Mutating a nanobody against prefoldin subunit 1

The starting design is a nanobody modelled against a helical surface of prefoldin subunit 1 from Plectus sambesii, with its binding loops spanning two stretches of the target chain. All structures and changes in binding described here come from computational assessment of predicted interfaces, and none is measured.

Target sequence: MSAAAAAEGVDMQLKKAFQDLQVQMIETKQRLRQGELISDAQKSQIRVAEITKQELLTLPETTPTYQAVGRMFVRRSVTESVSAQDKRMSVAQEKIASIQKHREYLEKSMKDAEGNLRDMVQSRQAR

Starting nanobody sequence: QVQLQESGGGLVQPGGSLRLSCAASGTNVKDNIMGWYRQAPGKERELVASIFRGGVTLYAESVEGRFTISRDNVKNTLYLQMNSLKPEDTAMYYCRDLFGPSWGQGTQVTVSS

Predicted complex (target, then binder):
């Protein structure tokens, strides 16, 4: 293998590595965007649950309320229906927190990976 | 969900060799940019070797020519062959998907006379 051919092979390997890194960065940013969309949907569900809870709290305890369960309706007390709204809010809040924690990990991972790989490539190219 | 288990560390004399292994589950090593990091006492973690999805490998200058990263896609295992070990290679070694969210427990490598 000639010296020119060996040098060309190293350049091709570095080019493939940078291309792979760029693709991975784009894929990770897309996952972050999807997480933002899901988080926003959860925030909307919390707002709906808060409004529903406020409406339920204006009703006498004896008021029948009904919850759809599949093709059926199950009768719930006002107190039970309020508790269901609190649970919905709590579950949605936990999901938002989980998405944010995962986002923080991915952002840190991207920054670390890009910096570390750039440093490795630059040290090899110092000549 | 994703689990990476490092092994193969130990105590070795300067000039010696060790082979680290990283068994993966919940992800495939062939589908990710994988790497070995190390952290010496009082220092930040640093990436010392990486293997890209197409098989290209890159190394930190401090280990170039001495360390070799490889993978077995059938066993879903990442390896680090460490030769000509020096006292400054003493560290806790971790394998990781470079874009993954978590760190494993690591495996200790100690190079001492």
């Amino acid at each position: 293998m000639s010296a020119a051919a060996a040098a060309e092979g190293v350049d091709m390997q570095l080019k493939k590595a940078f291309q792979d890194l760029q693709v991975q960065m784009i894929e990770t940013k897309q996952r972050l965007r999807q997480g933002e969309l899901i988080s926003d949907a959860q925030k909307s569900q919390i707002r709906v649950a808060e409004i529903t809870k406020q409406e339920l709290l204006t009703l006498p305890e004896t008021t029948p309320t009904y919850q759809a369960v599949g093709r059926m309706f199950v009768r719930r007390s006002v107190t039970e229906s309020v508790s269901a709204q609190d649970k919905r809010m709590s579950v949605a809040q936990e999901k938002i927190a989980s998405i944010q924690k995962h986002r923080e990990y991915l952002e840190k991972s991207m920054k670390d990976a890009e910096g570390n790989l750039r440093d490795m490539v630059q040290s090899r190219q110092a000549r | 969900q994703v689990q990476l288990q490092e092994s193969g560390g130990g105590l070795v004399q300067p000039g010696g060799s060790l082979r680290l292994s990283c068994a993966a589950s919940g992800t495939n090593v062939k589908d990710n940019i994988m790497g070995w990091y190390r952290q010496a006492p009082g220092k930040e973690r640093e990436l010392v070797a990486s293997i890209f999805r197409g098989g290209v490998t890159l190394y930190a200058e401090s280990v170039e020519g001495r360390f070799t990263i490889s993978r077995d896609n059938v066993k879903n295992t990442l390896y680090l062959q460490m030769n000509s070990l020096k006292p400054e290679d003493t560290a806790m070694y971790y394998c990781r998907d470079l874009f993954g969210p978590s760190w494993g427990q690591g495996t200790q490598v100690t190079v001492s006379s």

Residues are numbered sequentially along each chain, without an antibody numbering scheme. In CDR1, Ile33 rests against the target's Asp20 and Gln24. In CDR2, Phe52 covers target Ala17, Asp20 and Leu117, Val56 meets Gln13, and Arg53 forms salt bridges with Asp20 and Glu27. CDR3 places Phe99 among target Leu21, Gln24, Met25, Met110 and Ala113, with Leu98 alongside, while Arg96 hydrogen-bonds to target Ser109 and Pro101 lies against target Tyr105. The framework contributes through Leu47, which touches target Asn116, Leu117 and Met120.

Round 1 tests F52L, which is predicted to be neutral. Leucine keeps the phenylalanine's contacts with target Ala17 and Asp20 but no longer reaches Leu117. The binder's Ile33 picks up Leu117 instead, and its Gly54 gains a backbone hydrogen bond to Asp20 as Arg53 loses its salt bridge there. These exchanges may offset one another, and the starting design is retained.

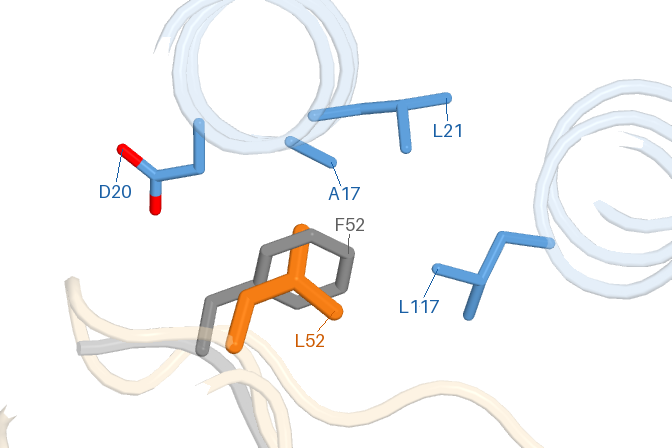
F52L beside target Ala17, Asp20, Leu21 and Leu117, with the old side chain in gray, the new one in orange and target residues in blue. These views use one predicted model apiece and draw its polar contacts as dashes; the text goes by what most predictions agree on, which may be fewer bonds.

In round 2, I33G/R96K reduces predicted binding. Glycine removes the side chain that lay against target Asp20 and Gln24, while lysine replaces the arginine that bonded to Ser109. The variant cannot be placed reliably on the target, and either change could be responsible.

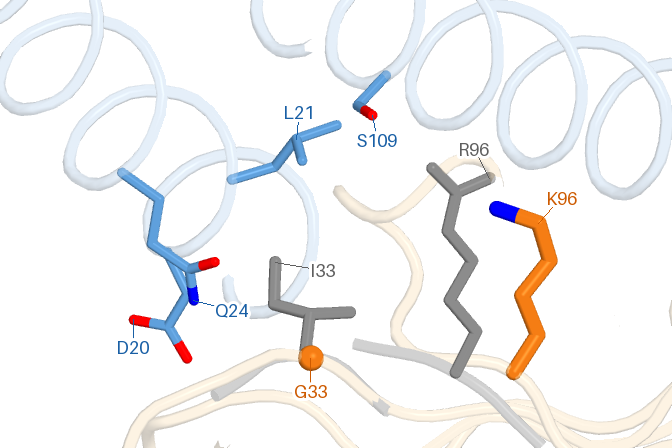
I33G/R96K with target Asp20, Leu21, Gln24 and Ser109.

Round 3 introduces F52W, which is computed to be strongly unfavorable. No dependable binding arrangement emerges. Since the smaller leucine is tolerated, a reasonable inference is that tryptophan's fused rings fit poorly in the space bounded by target Ala17, Asp20 and Leu117.

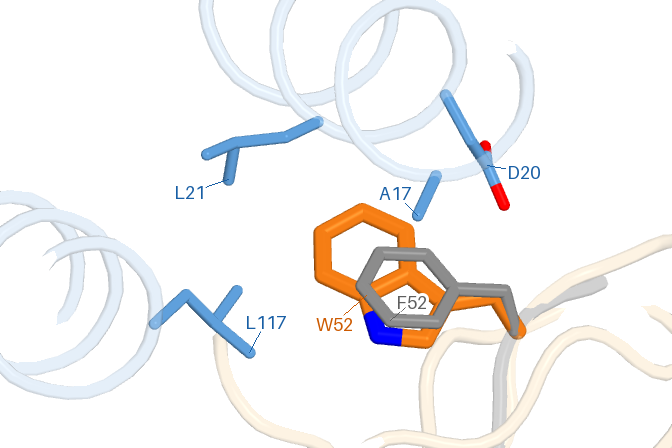
F52W laid onto the earlier design's pose, near target Ala17, Asp20, Leu21 and Leu117.

With R53H in round 4, predicted binding is greatly reduced. The CDR2 arginine pairs with target Asp20 and Glu27 and hydrogen-bonds to Gln24. Histidine, shorter and mostly uncharged, may give up those interactions without offering anything in return, although the variant's position is too uncertain to confirm this.

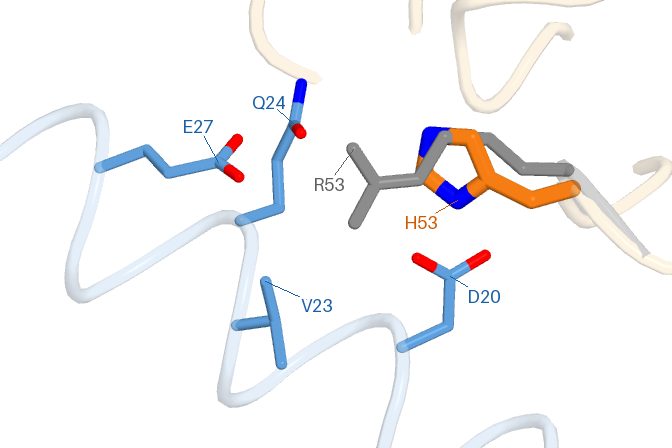
R53H superimposed on the earlier pose, with target Asp20, Val23, Gln24 and Glu27.

Round 5 combines S50A/G54N and is predicted to be strongly deleterious. Both original CDR2 residues make only marginal contact, Ser50 with target Leu117 and Met120, and Gly54 with Asp20. Those contacts do not explain so large a loss, and there is no trustworthy model of the new complex.

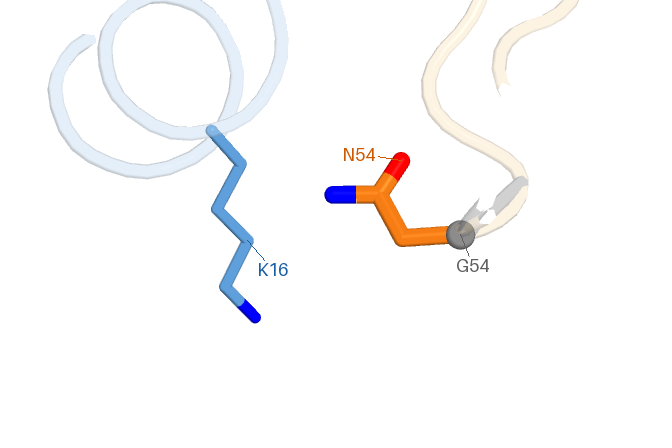
G54N laid onto the earlier pose, beside target Lys16.

In round 6, V29I/R53P is computed to be highly unfavorable. Val29 in CDR1 has no persistent contact with the target, whereas proline at position 53 removes the charge facing target Asp20 and Glu27 and restricts the loop backbone. The variant finds no well-defined placement, so the result counts against this pair in this sequence without isolating either mutation.

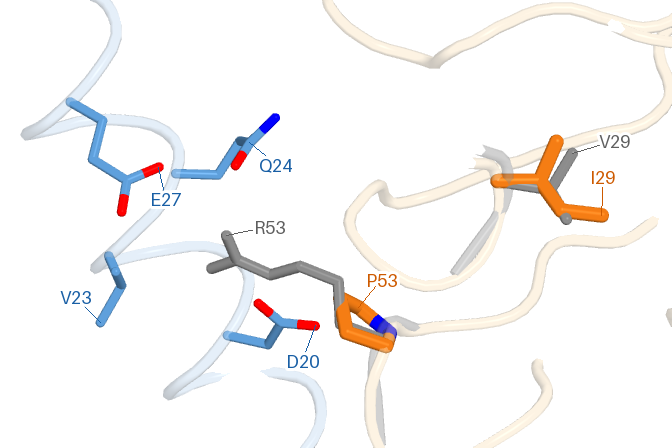
V29I/R53P overlaid on the earlier pose, with target Asp20, Val23, Gln24 and Glu27.

Round 7 makes the single mutation G54S, and predicted binding is improved. Where glycine only grazed target Asp20, serine hydrogen-bonds to it through both backbone and side chain. A small hydroxyl donor suits a carboxylate, which plausibly explains the gain. Elsewhere, the binder's Arg96 and Pro101 gain hydrogen bonds to target Tyr105, while Arg53 loses its salt bridge with Asp20. This variant becomes the best design so far.

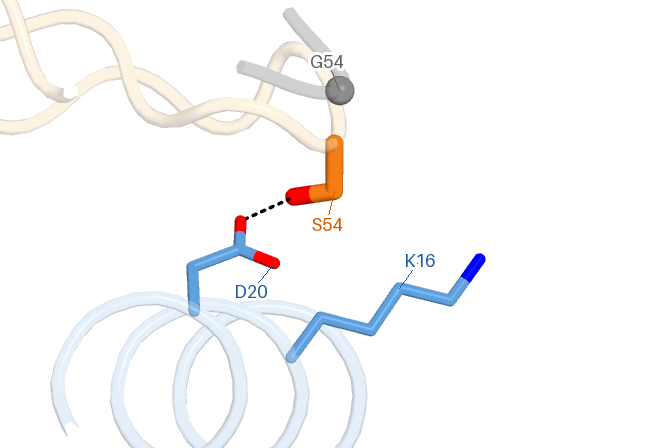
G54S with target Lys16 and Asp20.

I33M, in round 8, is predicted to be deleterious. In the best design so far, Ile33 sits against target Leu21 and Gln24. The longer, more flexible methionine may fill that site less neatly than a branched side chain, but its own contacts cannot be assigned with confidence.

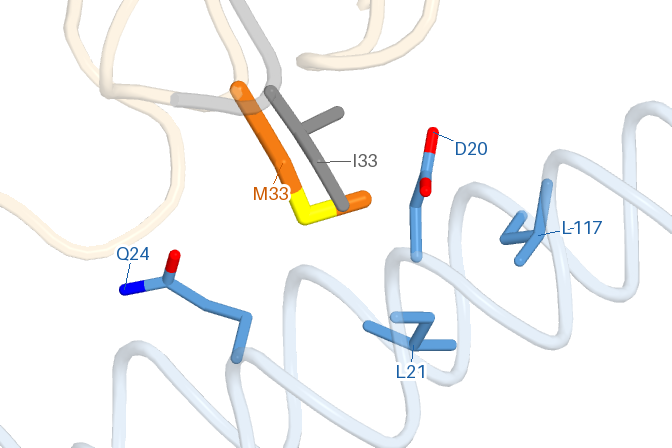
I33M among target Asp20, Leu21, Gln24 and Leu117.

Round 9 tests S54Y/Y59H, which sharply reduces predicted binding. The serine bonded to target Asp20 gives way to a bulky ring, while the replaced Tyr59 only brushed target Met120. Crowding at position 54 is a plausible cause, though the paired mutations and the lack of a reliable structure leave it unproven.

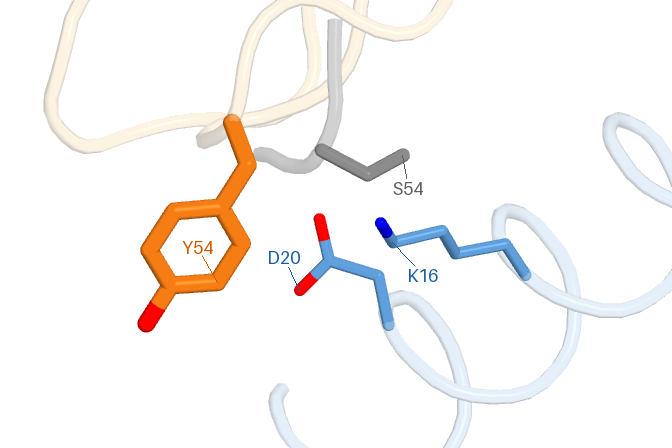
S54Y beside target Lys16 and Asp20.

In round 10, S50N/S54G is computed to be unfavorable. Returning to glycine removes the hydroxyl that bonded to target Asp20, so the result agrees with round 7. Asparagine at position 50 may add a penalty by bringing a larger polar group near target Leu117 and Met120, but the complex is too poorly defined to tell.

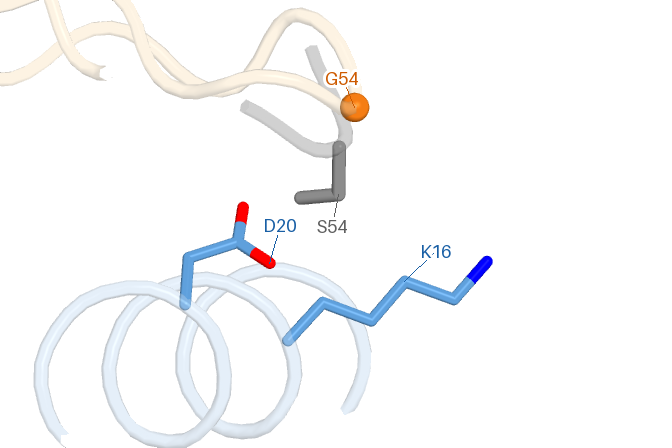
S54G with target Lys16 and Asp20.

Round 11 introduces N32R/P101D, which is predicted to be beneficial. In CDR1, Asn32 scarcely reached target Gln24, whereas arginine hydrogen-bonds to it and forms a salt bridge with Glu27, despite approaching the positive charge of target Arg31. In CDR3, Asp101 loses proline's backbone hydrogen bond to target Tyr105 but stays against that ring, adding a salt bridge with Arg31 and a hydrogen bond to His102. Each new charge thus finds an opposite partner, and either or both may drive the gain. The binder's Ser54 loses its bonds to Asp20 as Arg53 regains its salt bridge there. Both mutations are carried forward with G54S.

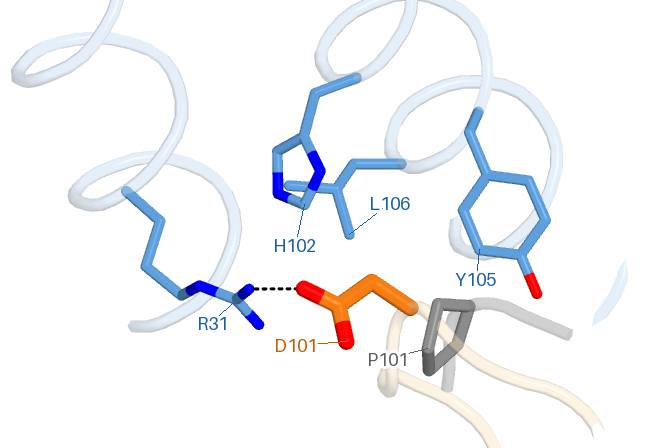
P101D with target Arg31, His102, Tyr105 and Leu106.

With T57F/S102P in round 12, predicted binding is greatly reduced. Little changes at the mutated sites: position 57 keeps its backbone hydrogen bond to target Arg124, and position 102 still only skims target Tyr105. However, the binder's Arg32 loses its salt bridge with Glu27, and Arg96 and Asp101 lose their packing against Tyr105. The harm may therefore be indirect, perhaps through proline reshaping CDR3.

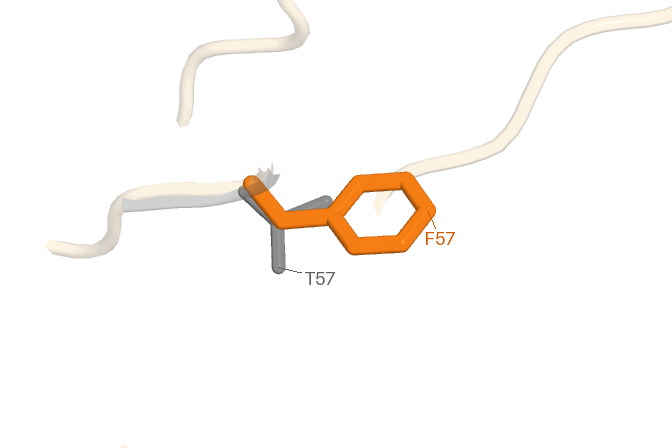
T57F, with no target residue close enough to be drawn.

Round 13 tests V56F, which is predicted to be strongly deleterious. The CDR2 valine lies against target Gln13, and the variant has no convincing placement. A rigid aromatic ring may be too large for this end of the interface.

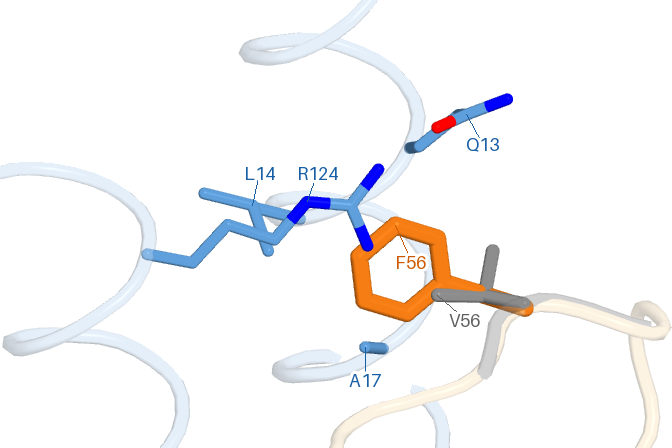
V56F laid onto the earlier pose, near target Gln13, Leu14, Ala17 and Arg124.

In round 14, F52Y/R53P is computed to be favorable. Tyr52 keeps the contacts with target Ala17 and Leu117 but leaves Asp20, against which Pro53 rests without arginine's salt bridge or backbone hydrogen bond. The nanobody shifts: framework Tyr37 now touches and hydrogen-bonds to target Tyr105, Arg32 settles against Gln24, and framework Leu47 withdraws from Asn116 and Met120. The contrast with round 6 suggests that the effect of Pro53 depends on its surroundings. With Arg32 now pairing with target Glu27, Arg53 may be dispensable, though Tyr52, Ser54 or the absence of V29I could also matter. Both mutations join the best design so far.

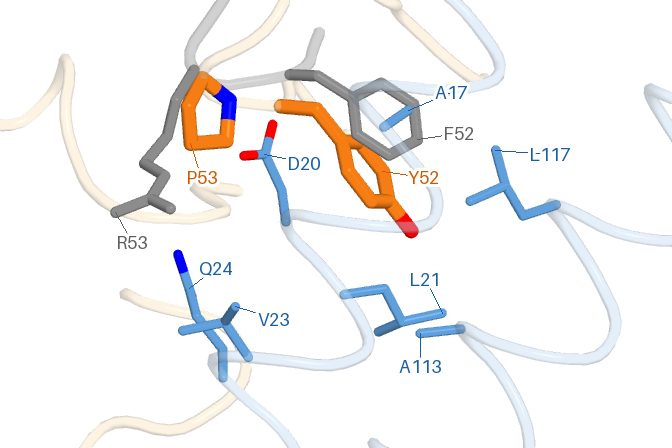
F52Y/R53P with target residues including Ala17, Asp20, Gln24 and Leu117.

Round 15 combines D97L/D101Y, and predicted binding is much reduced. Tyr101 lies against target His102 and Leu106 but gives up aspartate's salt bridge with Arg31 and hydrogen bond to His102. Position 97 loses its faint contact with target Tyr105, and neighboring Leu98 loses a backbone hydrogen bond to the same residue. The new packing seems a poor exchange for these polar interactions, although the mutations are not tested separately.

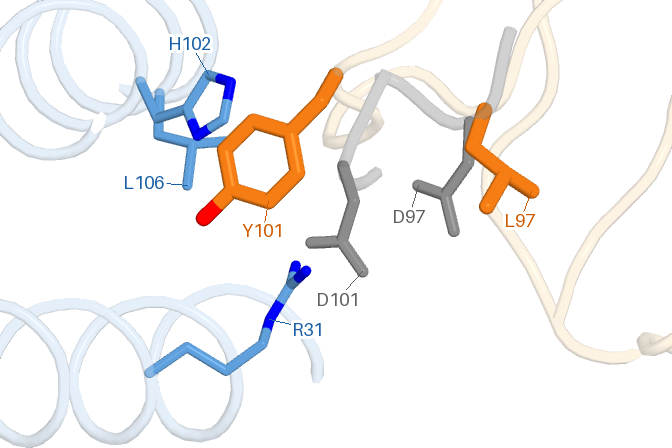
D97L/D101Y with target Arg31, His102 and Leu106.

In round 16, V56M/F99I is predicted to be highly deleterious. By now Phe99 spans target Leu21, Gln24, Met25, Thr28, Ser109 and Met110, with a backbone hydrogen bond to Arg31, whereas isoleucine retains only Gln24, Thr28 and Met110. Met56 keeps valine's contacts with target Gln13, Leu14 and Ala17 but loses Met120, and the binder's Tyr37 parts from Tyr105. New hydrogen bonds from its Ser54 and Trp103 apparently do not compensate. Loss of the broad aromatic contact is the likeliest cause, though Met56 may contribute.

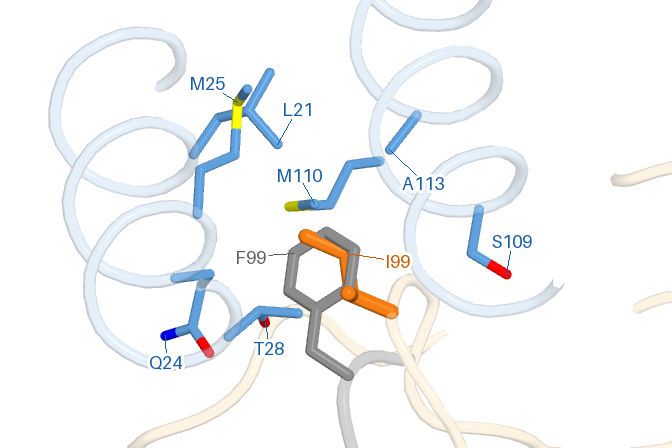
F99I among target residues including Leu21, Gln24, Met25, Thr28 and Met110.

The best design overall is that of round 14, carrying N32R/F52Y/R53P/G54S/P101D. Its predicted binding is greatly improved over the start, and its interface is modelled with moderate confidence.

Final nanobody sequence: QVQLQESGGGLVQPGGSLRLSCAASGTNVKDRIMGWYRQAPGKERELVASIYPSGVTLYAESVEGRFTISRDNVKNTLYLQMNSLKPEDTAMYYCRDLFGDSWGQGTQVTVSS

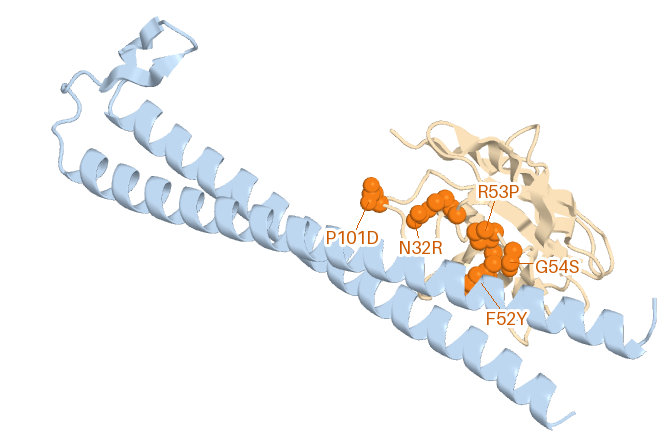
The whole final complex, with the target in pale blue, the binder in pale orange and side chains that differ from the start as orange spheres.

The predictions favor a binder with a closely fitted hydrophobic center. This means an aromatic Phe99 against target Leu21, Met25 and Met110, a branched Ile33 against Leu21 and Gln24, and a compact Val56 near Gln13, Leu14 and Ala17, with Leu58 covering target Leu117 and Met120. At binder position 52, phenylalanine and leucine fare alike, and tyrosine is favored together with Pro53.

Around that center, the predictions favor matched polar groups: a small hydroxyl at binder position 54 near target Asp20, arginine at 32 facing target Glu27, and aspartate at 101 facing target Arg31 and His102. The binder's Tyr37, Arg96, Leu98 and Trp103 complete the interface around target Tyr105. Single mutations argue against tryptophan at 52, phenylalanine at 56, methionine at 33 and, in the starting sequence, histidine at 53. Paired mutations suggest, less directly, avoiding bulk at 54, a smaller side chain at 99, proline at 102 and the loss of the CDR3 aspartates.